# A nanobody against tubulin-folding cofactor B

The target is tubulin-folding cofactor B from rosids, possibly a single domain of it.

Target sequence: MYNGTFRKFKEKLASQNPSILESKISDHYMEDLCANIKVGDRCEVEPGEKRGVVKFVGRAQSLAPGFWVGVQYDEPLGKHDGMVKGTRYFDCPPLHGAMVRPDKVKVCIE

Starting nanobody, numbered sequentially rather than by an antibody scheme: EVQLVESGGGLVQAGGSLRLSCVASGITISGDNMAWYRQPPGNERDWVATIDDDETLYADSVKGRFTVSRDNAKNTLYLQMNSLEPEDTATYYCWDIDNNIWGQGTLVTVSS

Every structure and binding outcome described here is computed, not measured.

## The binder's CDR2 and CDR3

Incorporating methionine in place of Asp52, in CDR2, is predicted to reduce affinity greatly. The aspartate forms a salt bridge with target Lys79 and rests against target Leu95. Methionine is greasy and uncharged, and the model finds no reliable binding mode with it, leaving the precise cause open. The starting sequence remains the template, the design on which further changes are made.

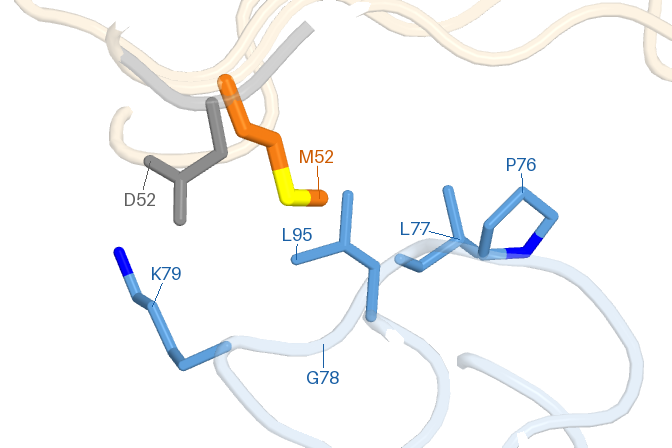
Methionine (orange) in place of Asp52 (gray), with target residues in blue, including Lys79 and Leu95. Each close-up shows one of several predicted models, with close polar atoms joined by dashes; a bond that most other predictions lack is treated as absent in the text.

The sequence containing leucine in place of Ile97, in CDR3, is predicted to bind much more loosely. Isoleucine lies against target Leu77, whereas the leucine design cannot be placed with confidence. The two side chains are isomers, so the position of the branch probably matters more than hydrophobicity.

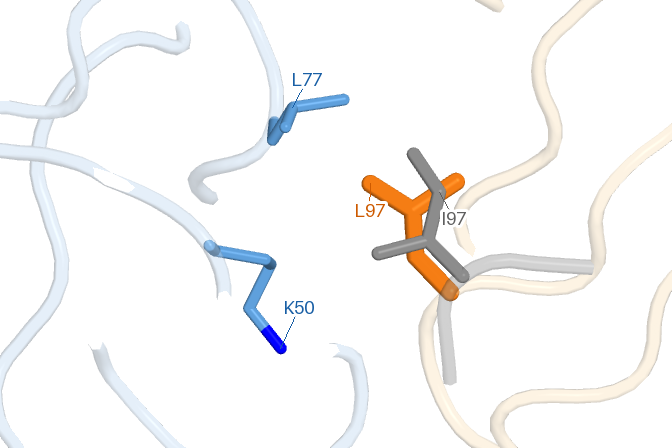
Leucine in place of Ile97, with target Lys50 and Leu77.

With tyrosine in place of Asp52, aspartate in place of Leu57 (CDR2) and phenylalanine in place of Trp95 (CDR3), modelled binding moves sharply downward from the template. Leu57 normally covers target Pro76 and Leu95, while Trp95 meets target Lys50 and Leu77. A charge on that nonpolar patch, a smaller ring or the bulk at 52 could each contribute, and no dependable complex emerges.

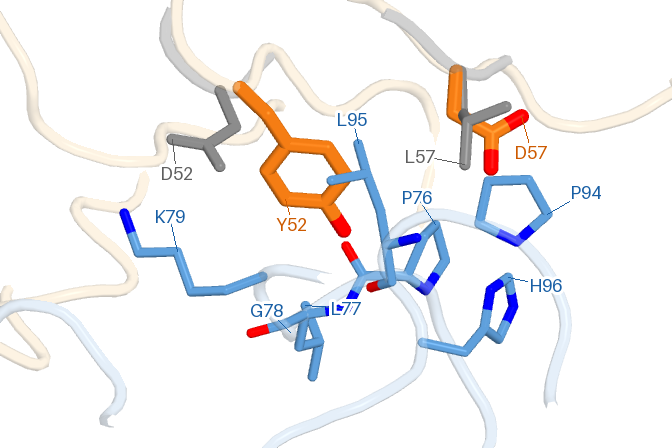
Tyrosine in place of Asp52 and aspartate in place of Leu57, laid onto the template's pose near target Pro76, Lys79 and Leu95.

Incorporating glutamate in place of Asp52, methionine in place of Leu57 and serine in place of Asn99 (CDR3) is expected to reduce affinity greatly. Asn99 has no consistent contact with the target, and the other changes preserve charge or hydrophobicity while extending reach. Even so, the binder's position becomes uncertain, and no single change can be blamed.

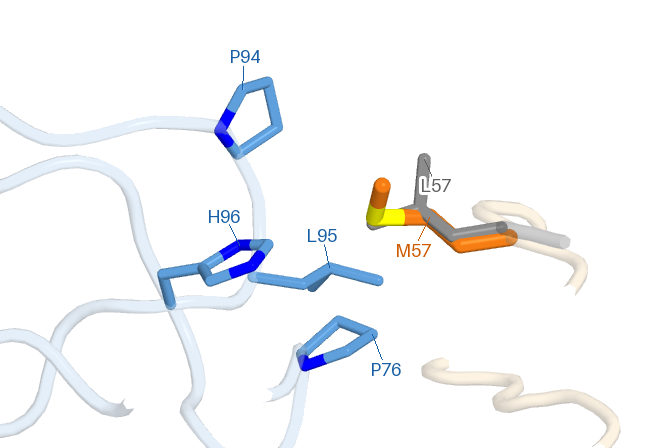
Methionine in place of Leu57, with target Pro76, Pro94, Leu95 and His96.

## Across the three CDR loops

The sequence containing glutamine in place of Asp32 (CDR1) and arginine in place of both Leu57 and Asn100 (CDR3) binds far more loosely in the prediction. Asp32 holds no steady contact, but Leu57 and Asn100 lean on target Pro76 and Pro47, respectively. Long, charged side chains may be poor partners for these rings, although the lack of a trustworthy pose prevents a firm explanation.

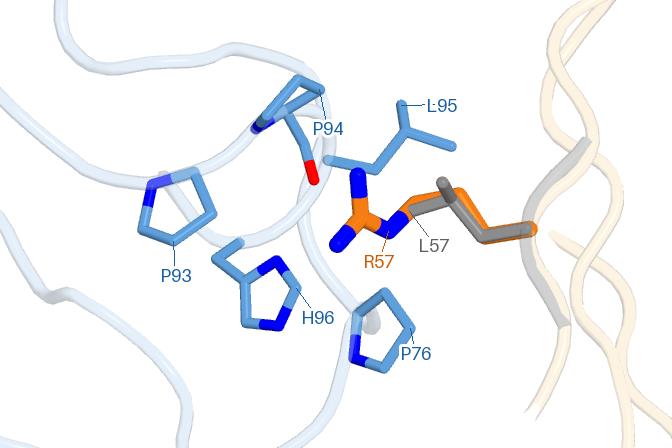
Arginine in place of Leu57, laid onto the template's pose near target Pro76 and Leu95.

Per the model, binding falls steeply with methionine in place of Asn33 (CDR1), tyrosine in place of Trp95 and glutamate in place of Asp98 (CDR3). Asn33 hydrogen-bonds to the target backbone at Leu77 and Gly78, and Asp98 pairs with target Lys79. Methionine cannot supply equivalent hydrogen bonds, but the ring at 95 also shrinks and the acid at 98 lengthens. The design has no convincing pose in which to separate these effects.

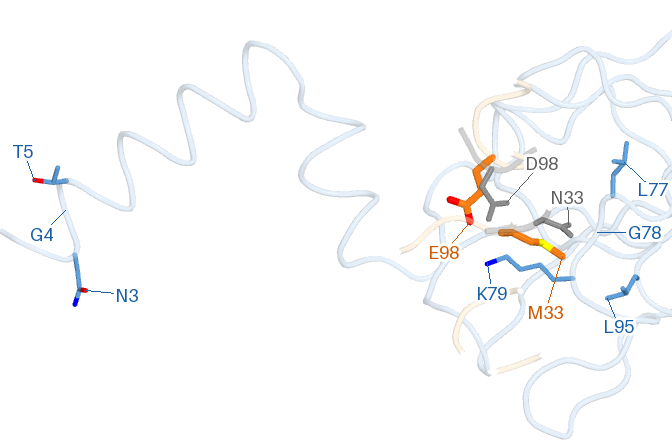
Methionine in place of Asn33 and glutamate in place of Asp98, near target Leu77, Gly78 and Lys79.

Incorporating alanine in place of both Gly31 (CDR1) and Asp32, with isoleucine in place of Thr50 (CDR2), is predicted to weaken binding greatly. Gly31 only grazes target Arg7, whereas Thr50 hydrogen-bonds to the backbone of target Pro76. Losing its hydroxyl may explain why the model cannot settle on a complex, though the alanines could also reshape CDR1.

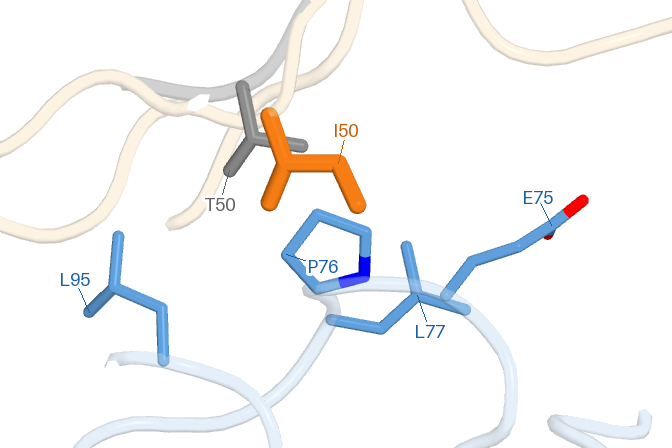
Isoleucine in place of Thr50, laid onto the template's pose near target Glu75, Pro76 and Leu77.

The sequence containing glutamate in place of Gly31, phenylalanine in place of Asn33 and threonine in place of Asp52 is expected to bind much more loosely. It gives up both the amide facing the target backbone and the acid facing target Lys79, and yields no reliable pose. The individual contributions are unknown, and the template is still the starting sequence.

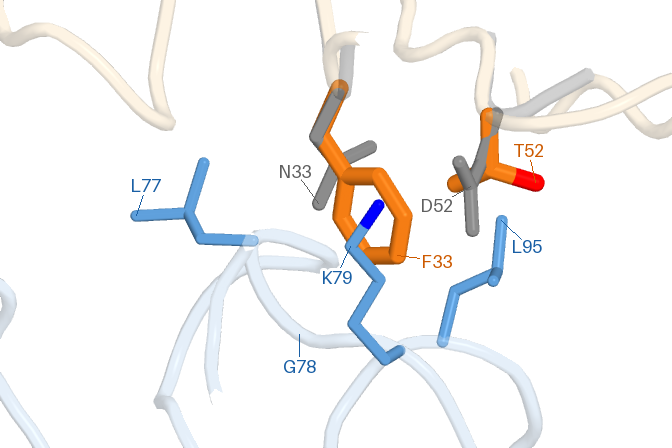
Phenylalanine in place of Asn33 and threonine in place of Asp52, laid onto the template's pose near target Leu77, Gly78 and Lys79.

## Around target Pro76 and Leu77

With valine in place of Ile97, modelled binding moves upward. Valine maintains the contact with target Leu77. Binder Asn33 now also rests on Leu77, and trades its hydrogen bond to that residue's backbone for one to the backbone of target Pro76. Unlike leucine, valine keeps isoleucine's branch next to the main chain, and its smaller size may let the target loop seat better. This design becomes the template.

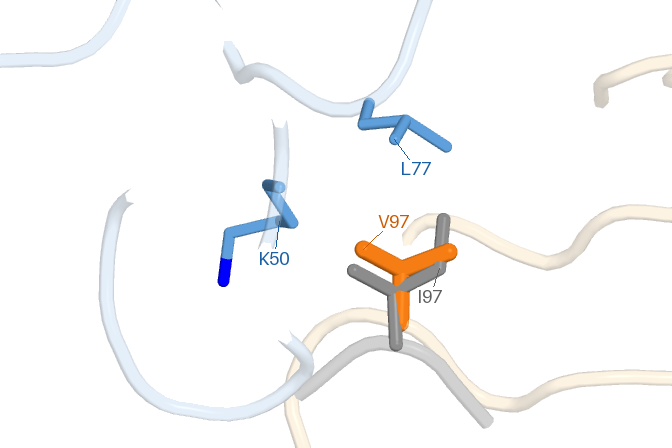
Valine in place of Ile97, with target Lys50 and Leu77.

Incorporating threonine in place of Asn33 is predicted to leave affinity about the same. Threonine still touches target Leu77, but a hydrogen bond to target Lys79 replaces those to the backbone of Pro76 and Gly78. The exchange appears roughly even, and the template keeps asparagine.

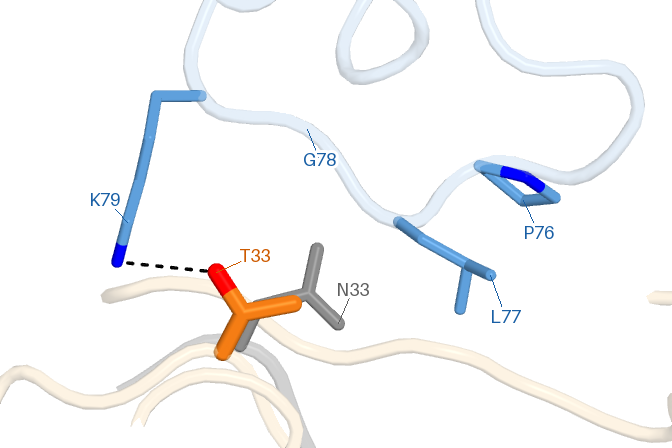
Threonine in place of Asn33, with target Pro76 through Lys79.

The sequence containing arginine in place of Leu57, this time alone, is predicted to bind far more loosely. Leucine's fit against target Pro76 and Leu95 gives way to no credible complex. This suggests that the patch accommodates a long, charged side chain poorly.

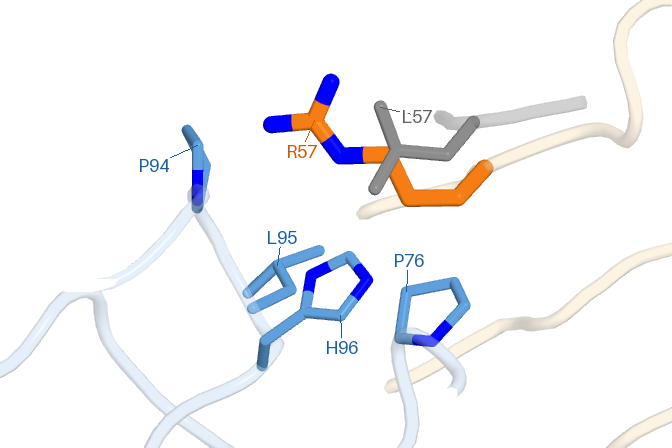
Arginine in place of Leu57, with target Pro76, Pro94, Leu95 and His96.

Per the model, binding rises with threonine in place of both Asn33 and Glu55 (CDR2), together with valine in place of Leu57. Thr33 behaves as before, Thr55 retains glutamate's contact with target Leu95, and Val57 keeps target Pro76 but no longer reaches Leu95. Since Thr33 alone makes little difference, the gain probably involves the smaller, uncharged CDR2 pair, though neither is tested separately. All three changes enter the template.

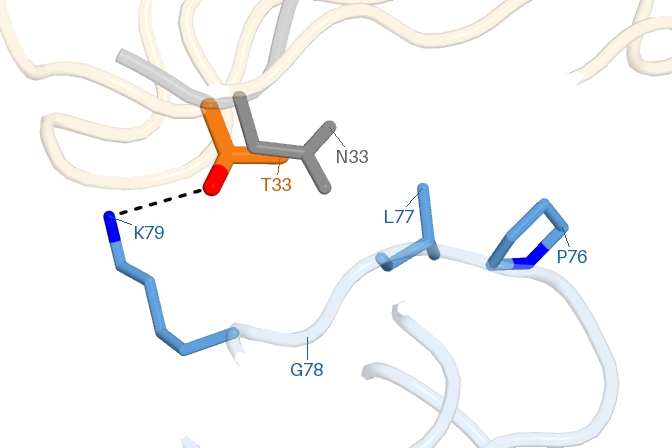
Threonine in place of Asn33 in the combined design, with target Pro76 through Lys79.

Incorporating proline in place of Thr50 is expected to reduce affinity greatly. Threonine both touches target Pro76 and hydrogen-bonds to its backbone. Proline has no hydroxyl and constrains the binder's main chain, either of which could explain why no secure pose is found.

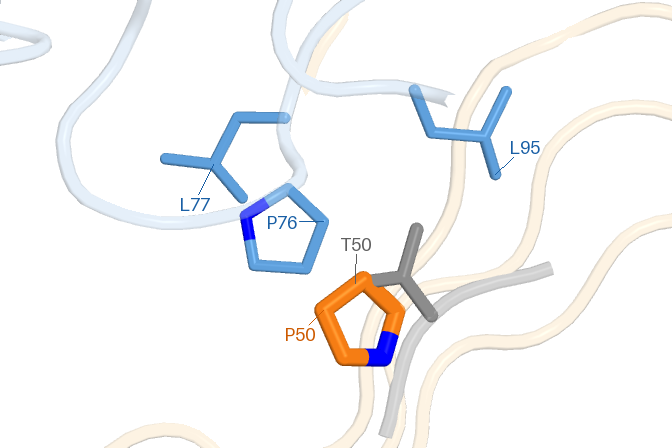
Proline in place of Thr50, laid onto the template's pose near target Pro76, Leu77 and Leu95.

## Target Lys79 and the edges of the site

The sequence containing arginine in place of Asp52 is predicted to bind much more tightly. The salt bridge disappears, and arginine lies along target Lys79 and Leu95 despite the lysine's like charge. Binder Asp98 also loses its salt bridge to Lys79. Meanwhile, Thr33 shifts its hydrogen bond from Lys79 to the backbone of target Gly78, and Val57 reaches Leu95. Better packing may outweigh the electrostatic cost, but methionine's earlier result suggests that length alone is insufficient, so the contacts explain the gain only partly. Arg52 joins the template.

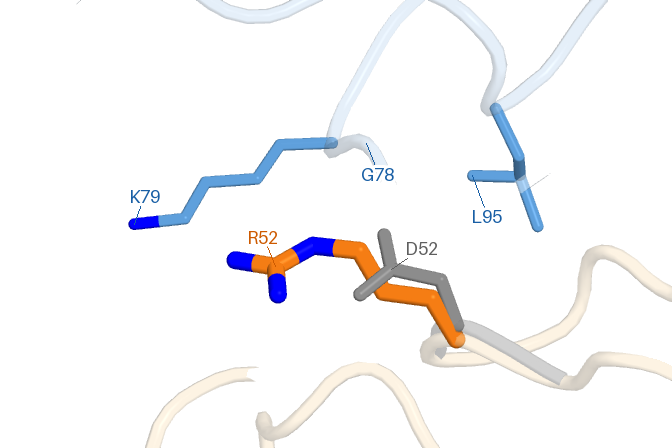
Arginine in place of Asp52, with the old binder laid onto the new pose near target Gly78, Lys79 and Leu95.

With alanine in place of Thr33, aspartate in place of Arg52 and isoleucine in place of Val97, modelled binding moves far downward, and the pose becomes unreliable. Two changes undo earlier gains at the contacts with target Lys79 and Leu77, while alanine removes the hydroxyl beside target Gly78. Alanine's own share cannot be judged.

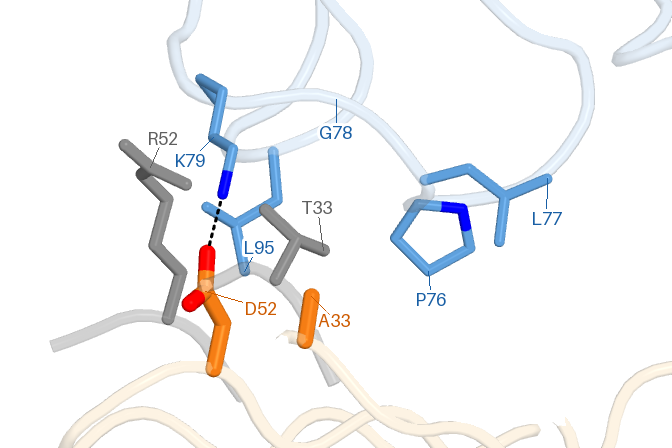
Aspartate in place of Arg52 and alanine in place of Thr33, near target Leu77, Gly78, Lys79 and Leu95.

Incorporating tyrosine in place of Asn100 is predicted to reduce affinity greatly. The ring keeps asparagine's contact with target Pro47 and extends to target Gly48. These contacts do not explain the loss, but they show that touching more of the target need not help.

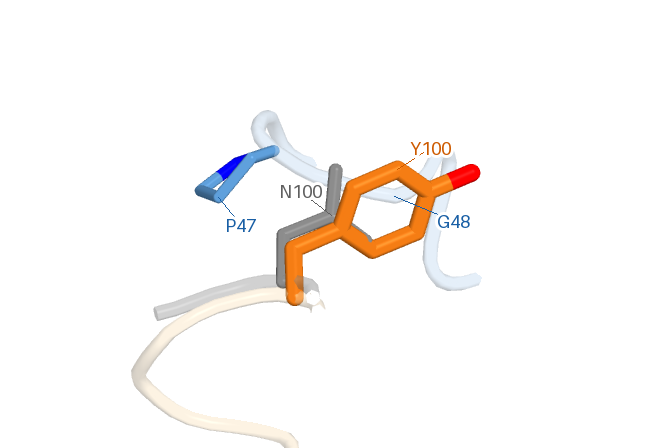
Tyrosine in place of Asn100, with target Pro47 and Gly48.

The sequence containing isoleucine in place of Thr33 is expected to bind much more loosely. Isoleucine touches target Gly78 but loses the hydrogen bond to its backbone and the contact with target Leu77. The binder's framework Tyr37 also leaves Leu77, and Arg52's charge no longer sits close to target Lys79. A small polar group seems important for seating this loop, and the template keeps threonine.

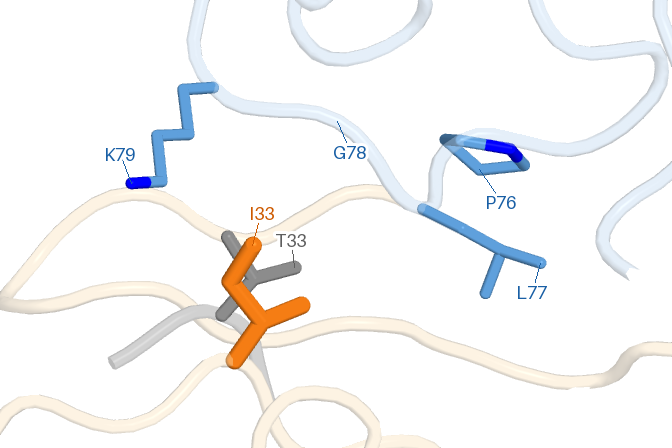
Isoleucine in place of Thr33, with target Pro76 through Lys79.

## The interface as a whole

The best design carries Thr33, Arg52, Thr55, Val57 and Val97. It has a confidently modelled interface and is predicted to bind far better than the starting nanobody.

Final sequence: EVQLVESGGGLVQAGGSLRLSCVASGITISGDTMAWYRQPPGNERDWVATIRDDTTVYADSVKGRFTVSRDNAKNTLYLQMNSLEPEDTATYYCWDVDNNIWGQGTLVTVSS

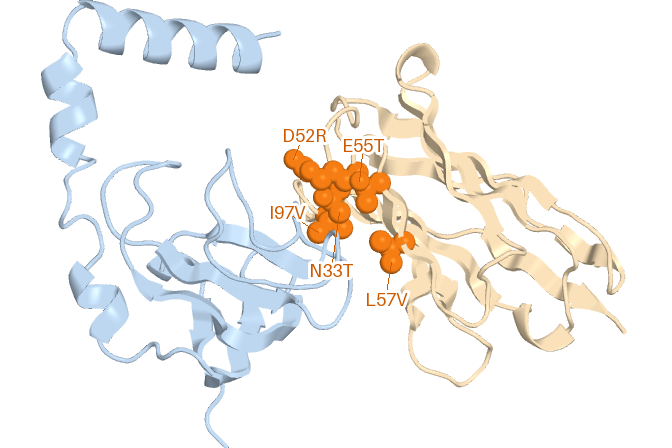
The final complex, with the target pale blue, the binder pale orange and the side chains that differ from the start as orange spheres.

The predictions favor a binder that cradles the target loop from Glu75 to Lys79, together with nearby Leu95. Small polar side chains suit the loop's backbone: threonine or asparagine at binder position 33 for Gly78, and threonine at 50 for Pro76. Compact, branched residues suit the nonpolar surfaces, with Val97 against target Leu77 and the pair Thr55 and Val57 against target Leu95. At 52, arginine lying along target Lys79 is preferred to the original salt bridge.

Aromatic binder residues complete the interface. Framework Tyr37 hydrogen-bonds to target Glu75, framework Trp47 covers Glu75 and Pro76, and Trp95 meets target Gly48 and Leu77, though none is varied alone. Binder Asn100 rests on target Pro47.

The clearest things to avoid are isoleucine at 33, proline at 50, methionine at 52, arginine at 57, leucine at 97 and tyrosine at 100, each of which alone causes a large predicted loss.